# Tuning a minibinder against a bacterial EthD family reductase

The starting design is a helical minibinder of 93 residues, modelled against a bacterial EthD family reductase. All structures and binding effects here are computed, and none is measured.

Target sequence: MIKATVFYPGEGRFDLGYYLNSHIPLLEKLMKPYGLVHVEVDRGIAGGGPGEAAPFAVMAHMVFDSIEDFEKASGAHDADLAADVKHFTDLEPIFQVSEIIR

Starting binder: GRRRRRRELEQLARDKRAFARFLIRFSRGSGFPSEAERVRRLFERALRERFSAAEIRAEHEEILPGGRGYFILKALVSFVRLYNARLAAIARQ

A model of the two together, with the target as the first chain:
């Protein structure tokens, strides 16, 4: 199984209400037919050291059965998802695809 | 030491080559086979010429306009940022 993770840095506009109530439901609707297994959204609480702010305000994790499924989902729906981003943030995210190994 | 720095640079070079292959695979698997080599070349130029995220985004739009390849773009920008940070960290040693 693979995990695609989007990390949003801790400074700038991020409309969490729109994200949870509009963007994530849109993503789930579009990607479930392509093997989307699971989505988690995390709100940052703290960093790793004493008194440190969380380096990422929001993280979203998409789990797919395979990288091929994610590739197909991305190819089919990237434009629709990209067009929606302006409604919740102007942050430049960090993105990583990982293999789930445990 | 010199041995540690050499090993880190060699690993970074391997990661760069692996990511270039990933970009080709990901582009083809996403339905963009015609654009795959252009995306790979953009990646190599972005590293060589130290493109900003905005420059990468602009060049990517020329290749895959209208939001196409959005996750390819995210992967590309993210790798370039991490690659440059790793190089800077090695240079400080």
């Amino acid at each position: 199984m693979i995990k695609a993770t989007v990390f949003y840095p801790g400074e700038g506009r991020f409309d969490l209400g729109y994200y949870l109530n509009s963007h994530i439901p849109l993503l789930e609707k579009l990607m479930k037919p392509y093997g989307l297994v699971h989505v988690e959204v995390d709100r940052g609480i703290a960093g790793g050291g004493p008194g440190e702010a969380a380096p990422f305000a929001v993280m979203a994790h998409m789990v797919f059965d395979s990288i091929e499924d994610f590739e197909k989902a991305s190819g089919a729906h990237d434009a629709d998802l990209a067009a929606d981003v302006k409604h919740f943030t102007d942050l430049e995210p960090i993105f990583q695809v990982s293999e789930i190994i445990r | 030491g010199r041995r540690r720095r050499r090993r880190e640079l060699e690993q970074l070079a391997r990661d760069k080559r692996a990511f270039a292959r990933f970009l080709i695979r990901f582009s083809r698997g996403s339905g963009f086979p015609s654009e795959a080599e252009r995306v790979r070349r953009l990646f190599e130029r972005a590293l060589r010429e130290r493109f900003s995220a905005a420059e990468i985004r602009a060049e990517h739009e020329e290749i895959l306009p209208g939001g196409r390849g959005y996750f390819i773009l995210k992967a590309l920008v993210s790798f370039v940022r991490l690659y440059n940070a790793r190089l800077a960290a090695i240079a400080r040693q």

The binder lays helices 1 and 4 across a patch of target helices and strands. From helix 1, Arg25 pairs with target Glu68 and Glu71, while Phe26 rests on target Phe70, Glu71 and Ser74. From helix 4, Tyr70 lies along target Asp78, Ala82 and Val85, Phe71 enters a largely hydrophobic pocket, and Lys74, Ala75 and Ser78 gather around target Phe95. Arg57, on helix 3, forms a salt bridge with target Glu92.

Every mutation is made in the binder and judged against the current lead, the best design up to that point.

## 1. Arg25→His

Arg25, on helix 1, forms salt bridges with target Glu68 and Glu71. Modelling suggests that, upon Arg25→His, the binder loses affinity for the target. Histidine keeps only a hydrogen bond to target Glu71, probably because it is shorter and mostly uncharged. The starting design remains the current lead.

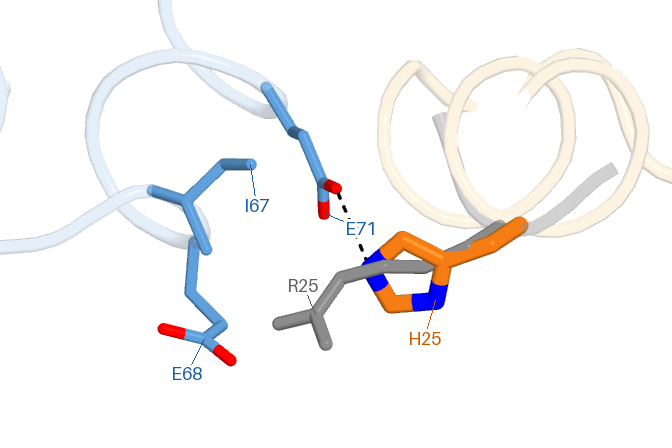
Arg25→His beside target Ile67, Glu68 and Glu71, with the old side chain gray, the new one orange and target residues blue. Dashes in these pictures mark polar contacts in a single prediction; some don't hold up in repeat predictions, and the text doesn't count them.

## 2. Ser52→Thr

Ser52 sits in a loop and makes no lasting contact with the target. For the Ser52→Thr variant, the predicted affinity improves. Threonine also stays clear of the target, and although Arg25 now lies against target Glu71, the contacts don't really explain the gain. This design becomes the current lead.

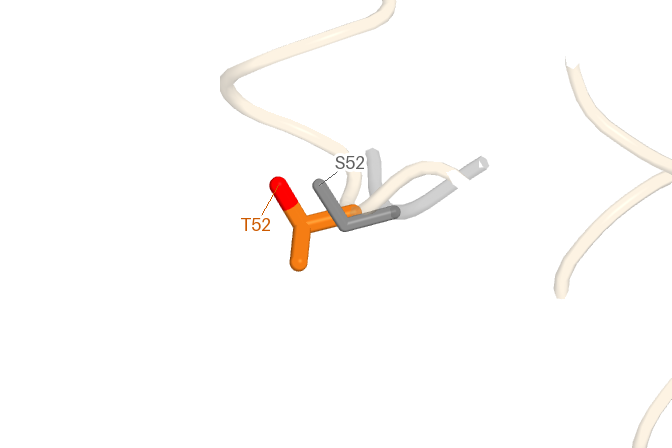
Ser52→Thr, with no target residue near enough to draw.

## 3. Ala75→Ile

Ala75, on helix 4, rests against target Phe95. Ala75→Ile is predicted to weaken binding. Isoleucine adds target Val97, but Phe71 loses target Met62, Arg25 no longer lies against target Glu71, and Gly67 loses its backbone hydrogen bond to target Ala79. The branched side chain may be nudging the binder out of position, and Ala75 stays.

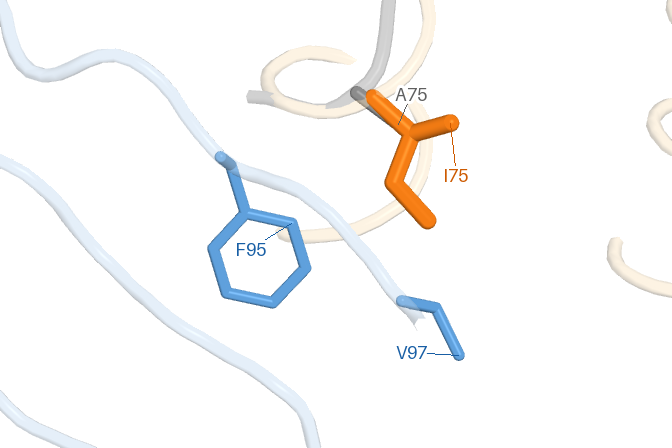
Ala75→Ile next to target Phe95 and Val97.

## 4. Arg25→Asn + Ala53→Lys

Arg25 bridges target Glu68 and Glu71, while Ala53, on helix 3, only grazes target Glu92. On this prediction, the pair would make binding much weaker. Asn25 hardly reaches target Glu71, and Lys53 forms no salt bridge with target Glu92. Ser78 also loses target Ile94, and hydrogen bonds from Gly67 and Arg81 disappear. The missing positive charge at 25 may contribute, but the mutations can't be separated, and both are dropped.

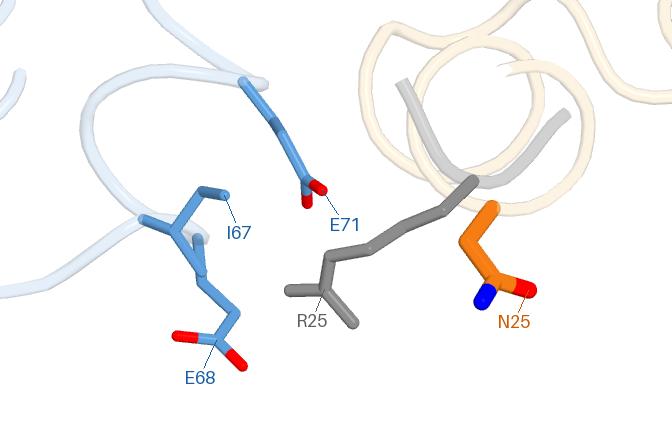
Arg25→Asn near target Ile67, Glu68 and Glu71.

## 5. Phe22→Lys + Arg81→His

Phe22, on helix 1, brushes target Val97, and Arg81, on helix 4, hydrogen-bonds to the backbone of target Glu92. Modelling suggests that this pair costs the binder much of its affinity. The variant has no reliable placement on the target, so its contacts can't be read. A charge in place of Phe22 might disturb the binder's own packing, but either mutation could be responsible. Neither is kept.

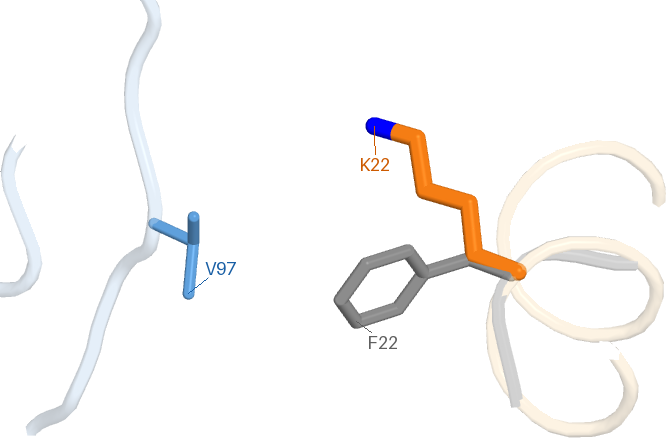
Phe22→Lys near target Val97, with the variant laid onto the earlier design's pose.

## 6. Gly29→Pro

Gly29, on helix 1, makes glancing contact with target Glu71 and Lys72. For the Gly29→Pro variant, the predicted affinity declines sharply, and the bound arrangement is uncertain. Proline lacks the backbone NH that helices use for hydrogen bonding, so it may distort helix 1 or crowd the target. Gly29 stays.

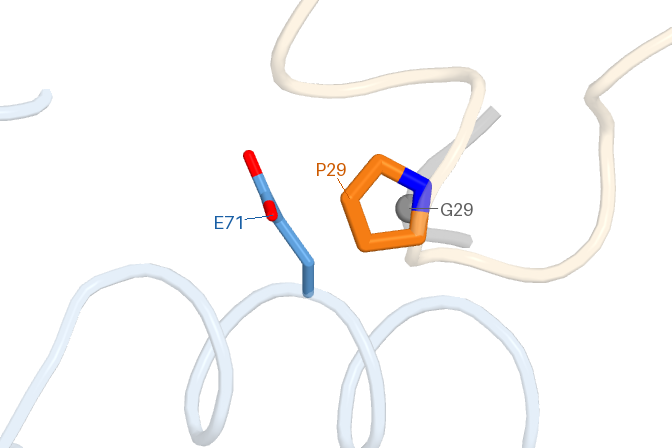
Gly29→Pro beside target Glu71.

## 7. Ser30→Ala + Lys74→Leu

Ser30, on helix 1, hydrogen-bonds to the backbone of target Glu71, and Lys74, on helix 4, leans on target Phe95. Together, the mutations are predicted to strengthen binding.

Ala30 only skims target Glu71 and Gly75, while Leu74 covers both target Pro93 and Phe95. The gain comes despite lost hydrogen bonds from Gly67, Phe71 and Arg81. Leucine plausibly suits this nonpolar surface better than lysine, though this design alone can't assign credit. Both mutations enter the current lead.

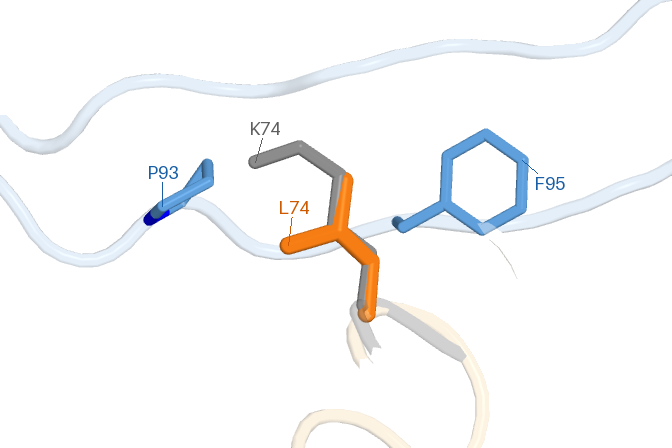
Lys74→Leu against target Pro93 and Phe95.

## 8. Tyr70→Phe

Binder Tyr70 lies along target Asp78, Ala82 and Val85, with a backbone hydrogen bond to that aspartate. On this prediction, Tyr70→Phe would make binding essentially no different. Phenylalanine keeps these contacts, although neighbouring Phe71 comes away from target Asp78. The hydroxyl appears dispensable, but with no gain, Tyr70 stays.

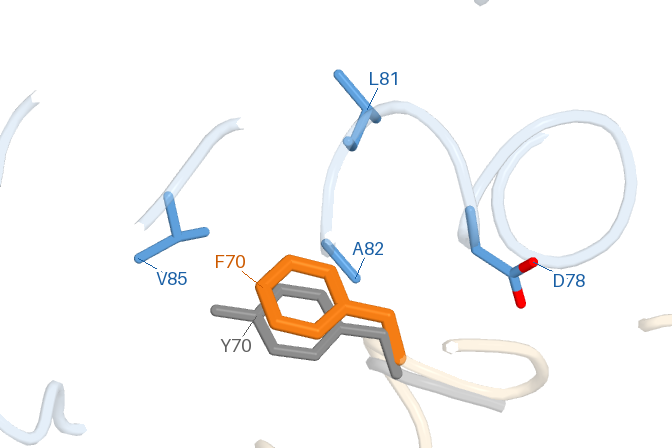
Tyr70→Phe alongside target Asp78, Leu81, Ala82 and Val85.

## 9. Arg5→Lys + Arg25→His

Arg5 sits early in helix 1, clear of the target, while Arg25 pairs with target Glu68 and Glu71. Modelling suggests that the double mutant roughly retains its affinity. His25 again keeps only a hydrogen bond to target Glu71, and Lys5 makes no persistent contact. The contacts don't explain why histidine is tolerated here and not in design 1, so the value of those salt bridges seems to depend on context. The current lead is unchanged.

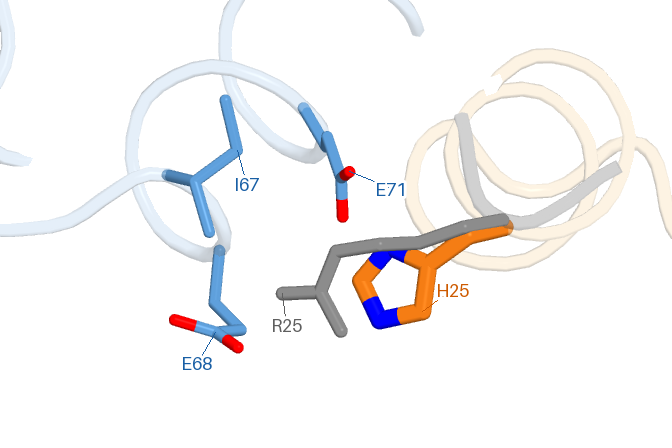
Arg25→His near target Ile67, Glu68 and Glu71.

## 10. Ala30→Ser

Ala30 lightly contacts target Glu71 and Gly75, and this mutation restores the original residue. For the Ala30→Ser variant, the predicted affinity holds steady. The hydrogen bond to the backbone of target Glu71 returns without evident benefit. Since either small residue serves, Lys74→Leu probably supplied the gain in design 7. Ala30 stays.

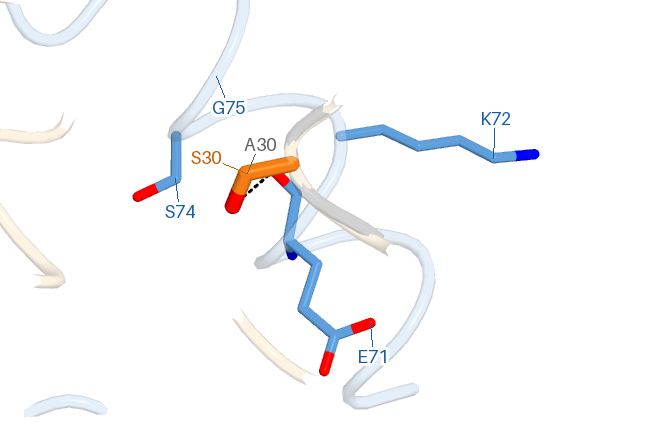
Ala30→Ser beside target Glu71, Lys72, Ser74 and Gly75.

## 11. Arg25→His + Arg86→Ser

Arg25 engages target Glu68 and Glu71, whereas Arg86, on helix 4, has no regular partner on the target. The pair is predicted to weaken binding greatly, and no dependable docked structure emerges. His25 was tolerated in design 9, which casts suspicion on Ser86 or the combination. Serine favors helices less than arginine does, but the contacts offer no explanation. Both mutations are dropped.

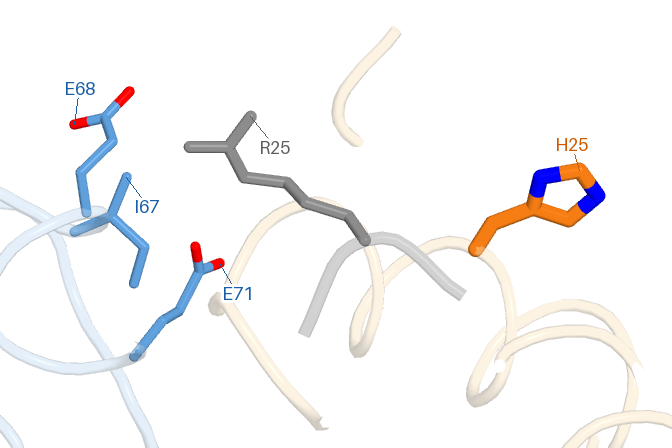
Arg25→His near target Ile67, Glu68 and Glu71, with the variant laid onto the earlier design's pose.

## 12. Phe71→Tyr

Phe71, on helix 4, sits among target Met31, Met62, Phe70, Ser74, Asp78, Leu81 and Phe95. On this prediction, Phe71→Tyr would leave binding about the same. Tyrosine loses target Phe70 and Asp78 but keeps the others, so the pocket seems to accommodate a hydroxyl without rewarding it. Phe71 stays.

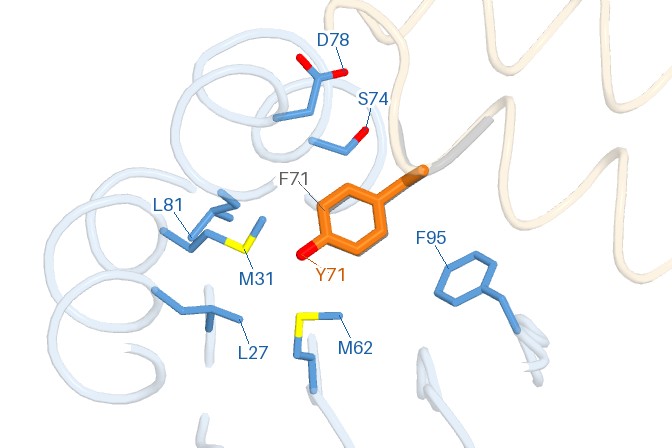
Phe71→Tyr among target Leu27, Met31, Met62, Ser74, Asp78, Leu81 and Phe95.

## 13. Gly29→Ala + Ala30→Lys

These helix 1 neighbours both graze target Glu71, with Gly29 also near target Lys72 and Ala30 near target Gly75. Modelling suggests that, upon this double mutation, the binder suffers a large loss of affinity.

Ala29 presses on target Glu71. Lys30 lies against target Ser74 and Gly75, hydrogen-bonds to the serine and forms a salt bridge with target Asp78. Meanwhile, Phe26 loses target Ser74 and Phe32 loses target Gly75. Added bulk at either position may prop the helices apart, outweighing the new bonds. Neither mutation is kept.

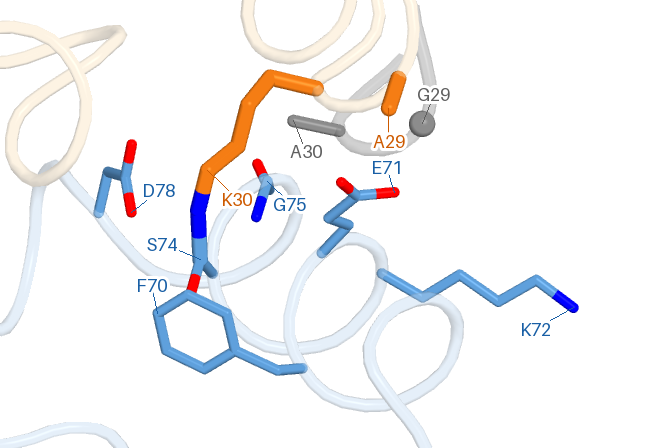
Gly29→Ala + Ala30→Lys facing target Phe70, Glu71, Lys72, Ser74, Gly75 and Asp78.

## 14. Arg68→Lys

Arg68, in the loop before helix 4, just reaches target Asp78 and Ala79. For the Arg68→Lys variant, the predicted affinity is about level. Lysine keeps the same charge and the same marginal contacts, which is probably why so little changes. Arg68 stays.

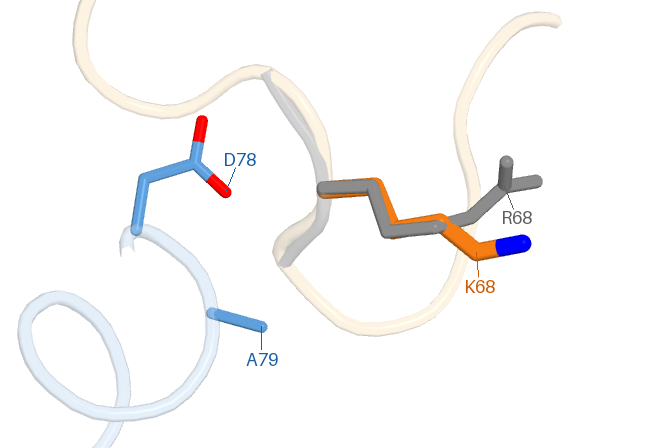
Arg68→Lys near target Asp78 and Ala79.

## 15. Tyr70→Phe + Phe71→Leu

Binder Tyr70 covers target Asp78, Ala82 and Val85, while Phe71 fills the pocket around target Met31, Met62 and Phe95. The pair is predicted to leave binding roughly unchanged.

The new phenylalanine keeps the tyrosine's contacts. Leu71 reaches only target Phe70, Asp78 and Phe95, and its backbone hydrogen-bonds to that aspartate. Gly69 loses its bond to target Asp78, but Phe22 settles against target Val97 and Gly67 regains target Ala79. These shifts may offset the emptier pocket. The current lead stands.

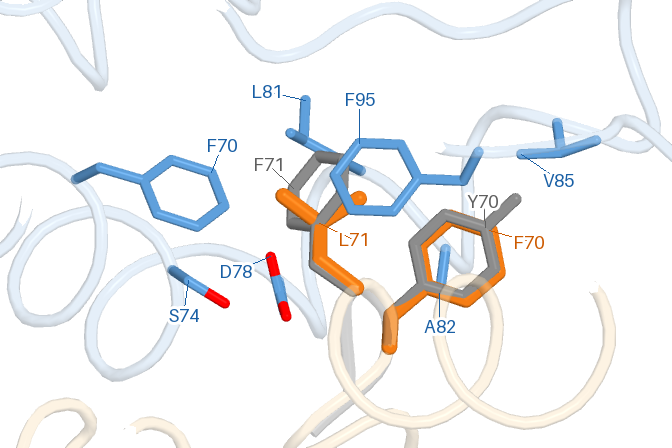
Tyr70→Phe + Phe71→Leu with target Phe70, Ser74, Asp78, Leu81, Ala82, Val85 and Phe95.

## 16. Ala30→Leu

Ala30 sits in light contact with target Glu71 and Gly75. On this prediction, Ala30→Leu would make binding much weaker. Leucine presses against target Glu71, Ser74 and Gly75, while Phe26 loses target Ser74, as it did in design 13. With serine and alanine both tolerated, size is the likely problem. Ala30 stays.

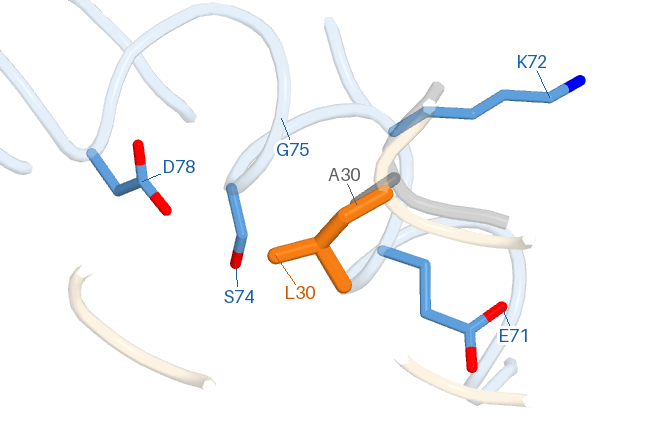
Ala30→Leu against target Glu71, Lys72, Ser74, Gly75 and Asp78.

## 17. Gly69→Tyr

Gly69, in the loop leading into helix 4, makes a backbone hydrogen bond to target Asp78. Modelling suggests that, upon Gly69→Tyr, affinity falls steeply. Tyrosine loses that bond and scarcely meets the aspartate, which bonds to the backbone of Phe71 instead. The loop may need glycine's small size or its freedom to adopt unusual backbone angles. Gly69 stays.

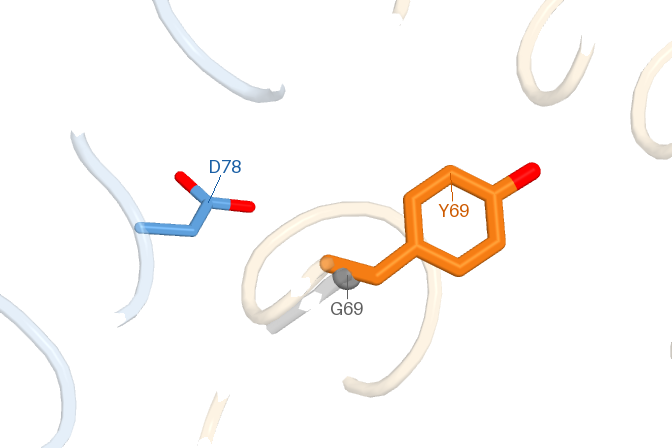
Gly69→Tyr near target Asp78.

## 18. Tyr70→Trp

Binder Tyr70 rests on target Asp78, Ala82 and Val85. For the Tyr70→Trp variant, the predicted affinity holds steady. Tryptophan keeps those contacts and adds target Leu81, so this surface seems open to different aromatic rings. Tyr70 stays.

Target Asp78 again trades the backbone of Gly69 for that of Phe71, here without apparent cost. That exchange alone is therefore unlikely to explain design 17.

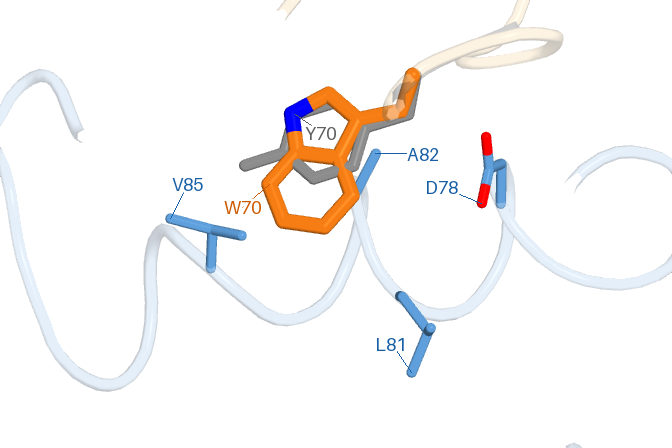
Tyr70→Trp along target Asp78, Leu81, Ala82 and Val85.

## 19. Phe26→Tyr + Gly69→His

Phe26, on helix 1, lies against target Phe70, Glu71 and Ser74, and the backbone of Gly69 bonds to target Asp78. The pair is predicted to weaken binding severely.

Tyr26 keeps target Phe70 and Glu71 and hydrogen-bonds to target Ser74, while Phe32 loses target Gly75. His69 hardly contacts target Asp78, which again bonds to the backbone of Phe71. The resemblance to design 17 points toward the missing glycine, though Tyr26 may contribute. Both mutations are dropped.

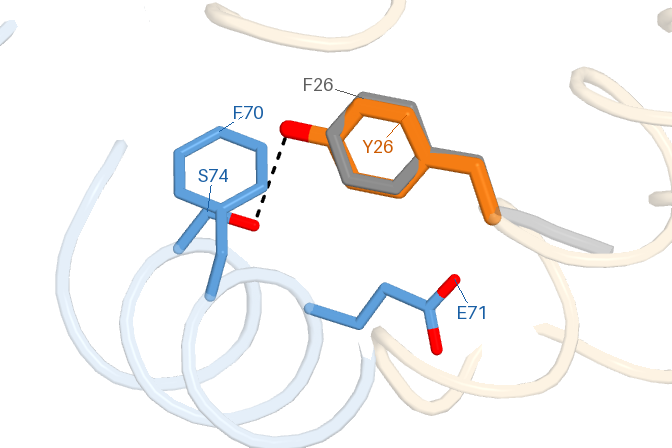
Phe26→Tyr beside target Phe70, Glu71 and Ser74.

## The final design and what this target wants

The best overall is design 7, carrying Ser30→Ala + Ser52→Thr + Lys74→Leu. It is predicted to bind far better than the starting design, with a confidently modelled interface.

Final binder: GRRRRRRELEQLARDKRAFARFLIRFSRGAGFPSEAERVRRLFERALRERFTAAEIRAEHEEILPGGRGYFILLALVSFVRLYNARLAAIARQ

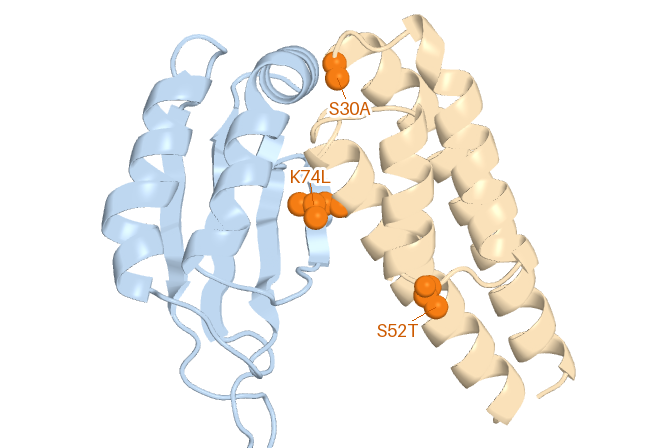
The final complex, with the target pale blue, the binder pale orange and side chains that differ from the start as orange spheres.

The predictions favor a largely hydrophobic face on helix 4. Binder position 70 accepts tyrosine, phenylalanine or tryptophan along target Ala82 and Val85. Position 71 takes phenylalanine or tyrosine in the pocket by target Met31 and Met62, with leucine tolerated in the one combination tried. Leucine is preferred to lysine at 74, over target Pro93 and Phe95, and alanine to isoleucine at 75.

On helix 1, Phe26 supplies an aromatic contact, and arginine is the safest choice at 25, facing target Glu68 and Glu71. The binder's Phe32, Arg57 and Ser78 complete the interface but were never varied. Threonine is favored at 52 for reasons the contacts don't reveal.

Above all, the predictions favor small residues where the binder runs close to the target helix: glycine at 29 and 69, and alanine or serine at 30. Avoid proline at 29 and bulky side chains at 30, 69 and 75. Even when a larger residue adds contacts, it can cost predicted affinity, apparently by displacing neighbours that already fit.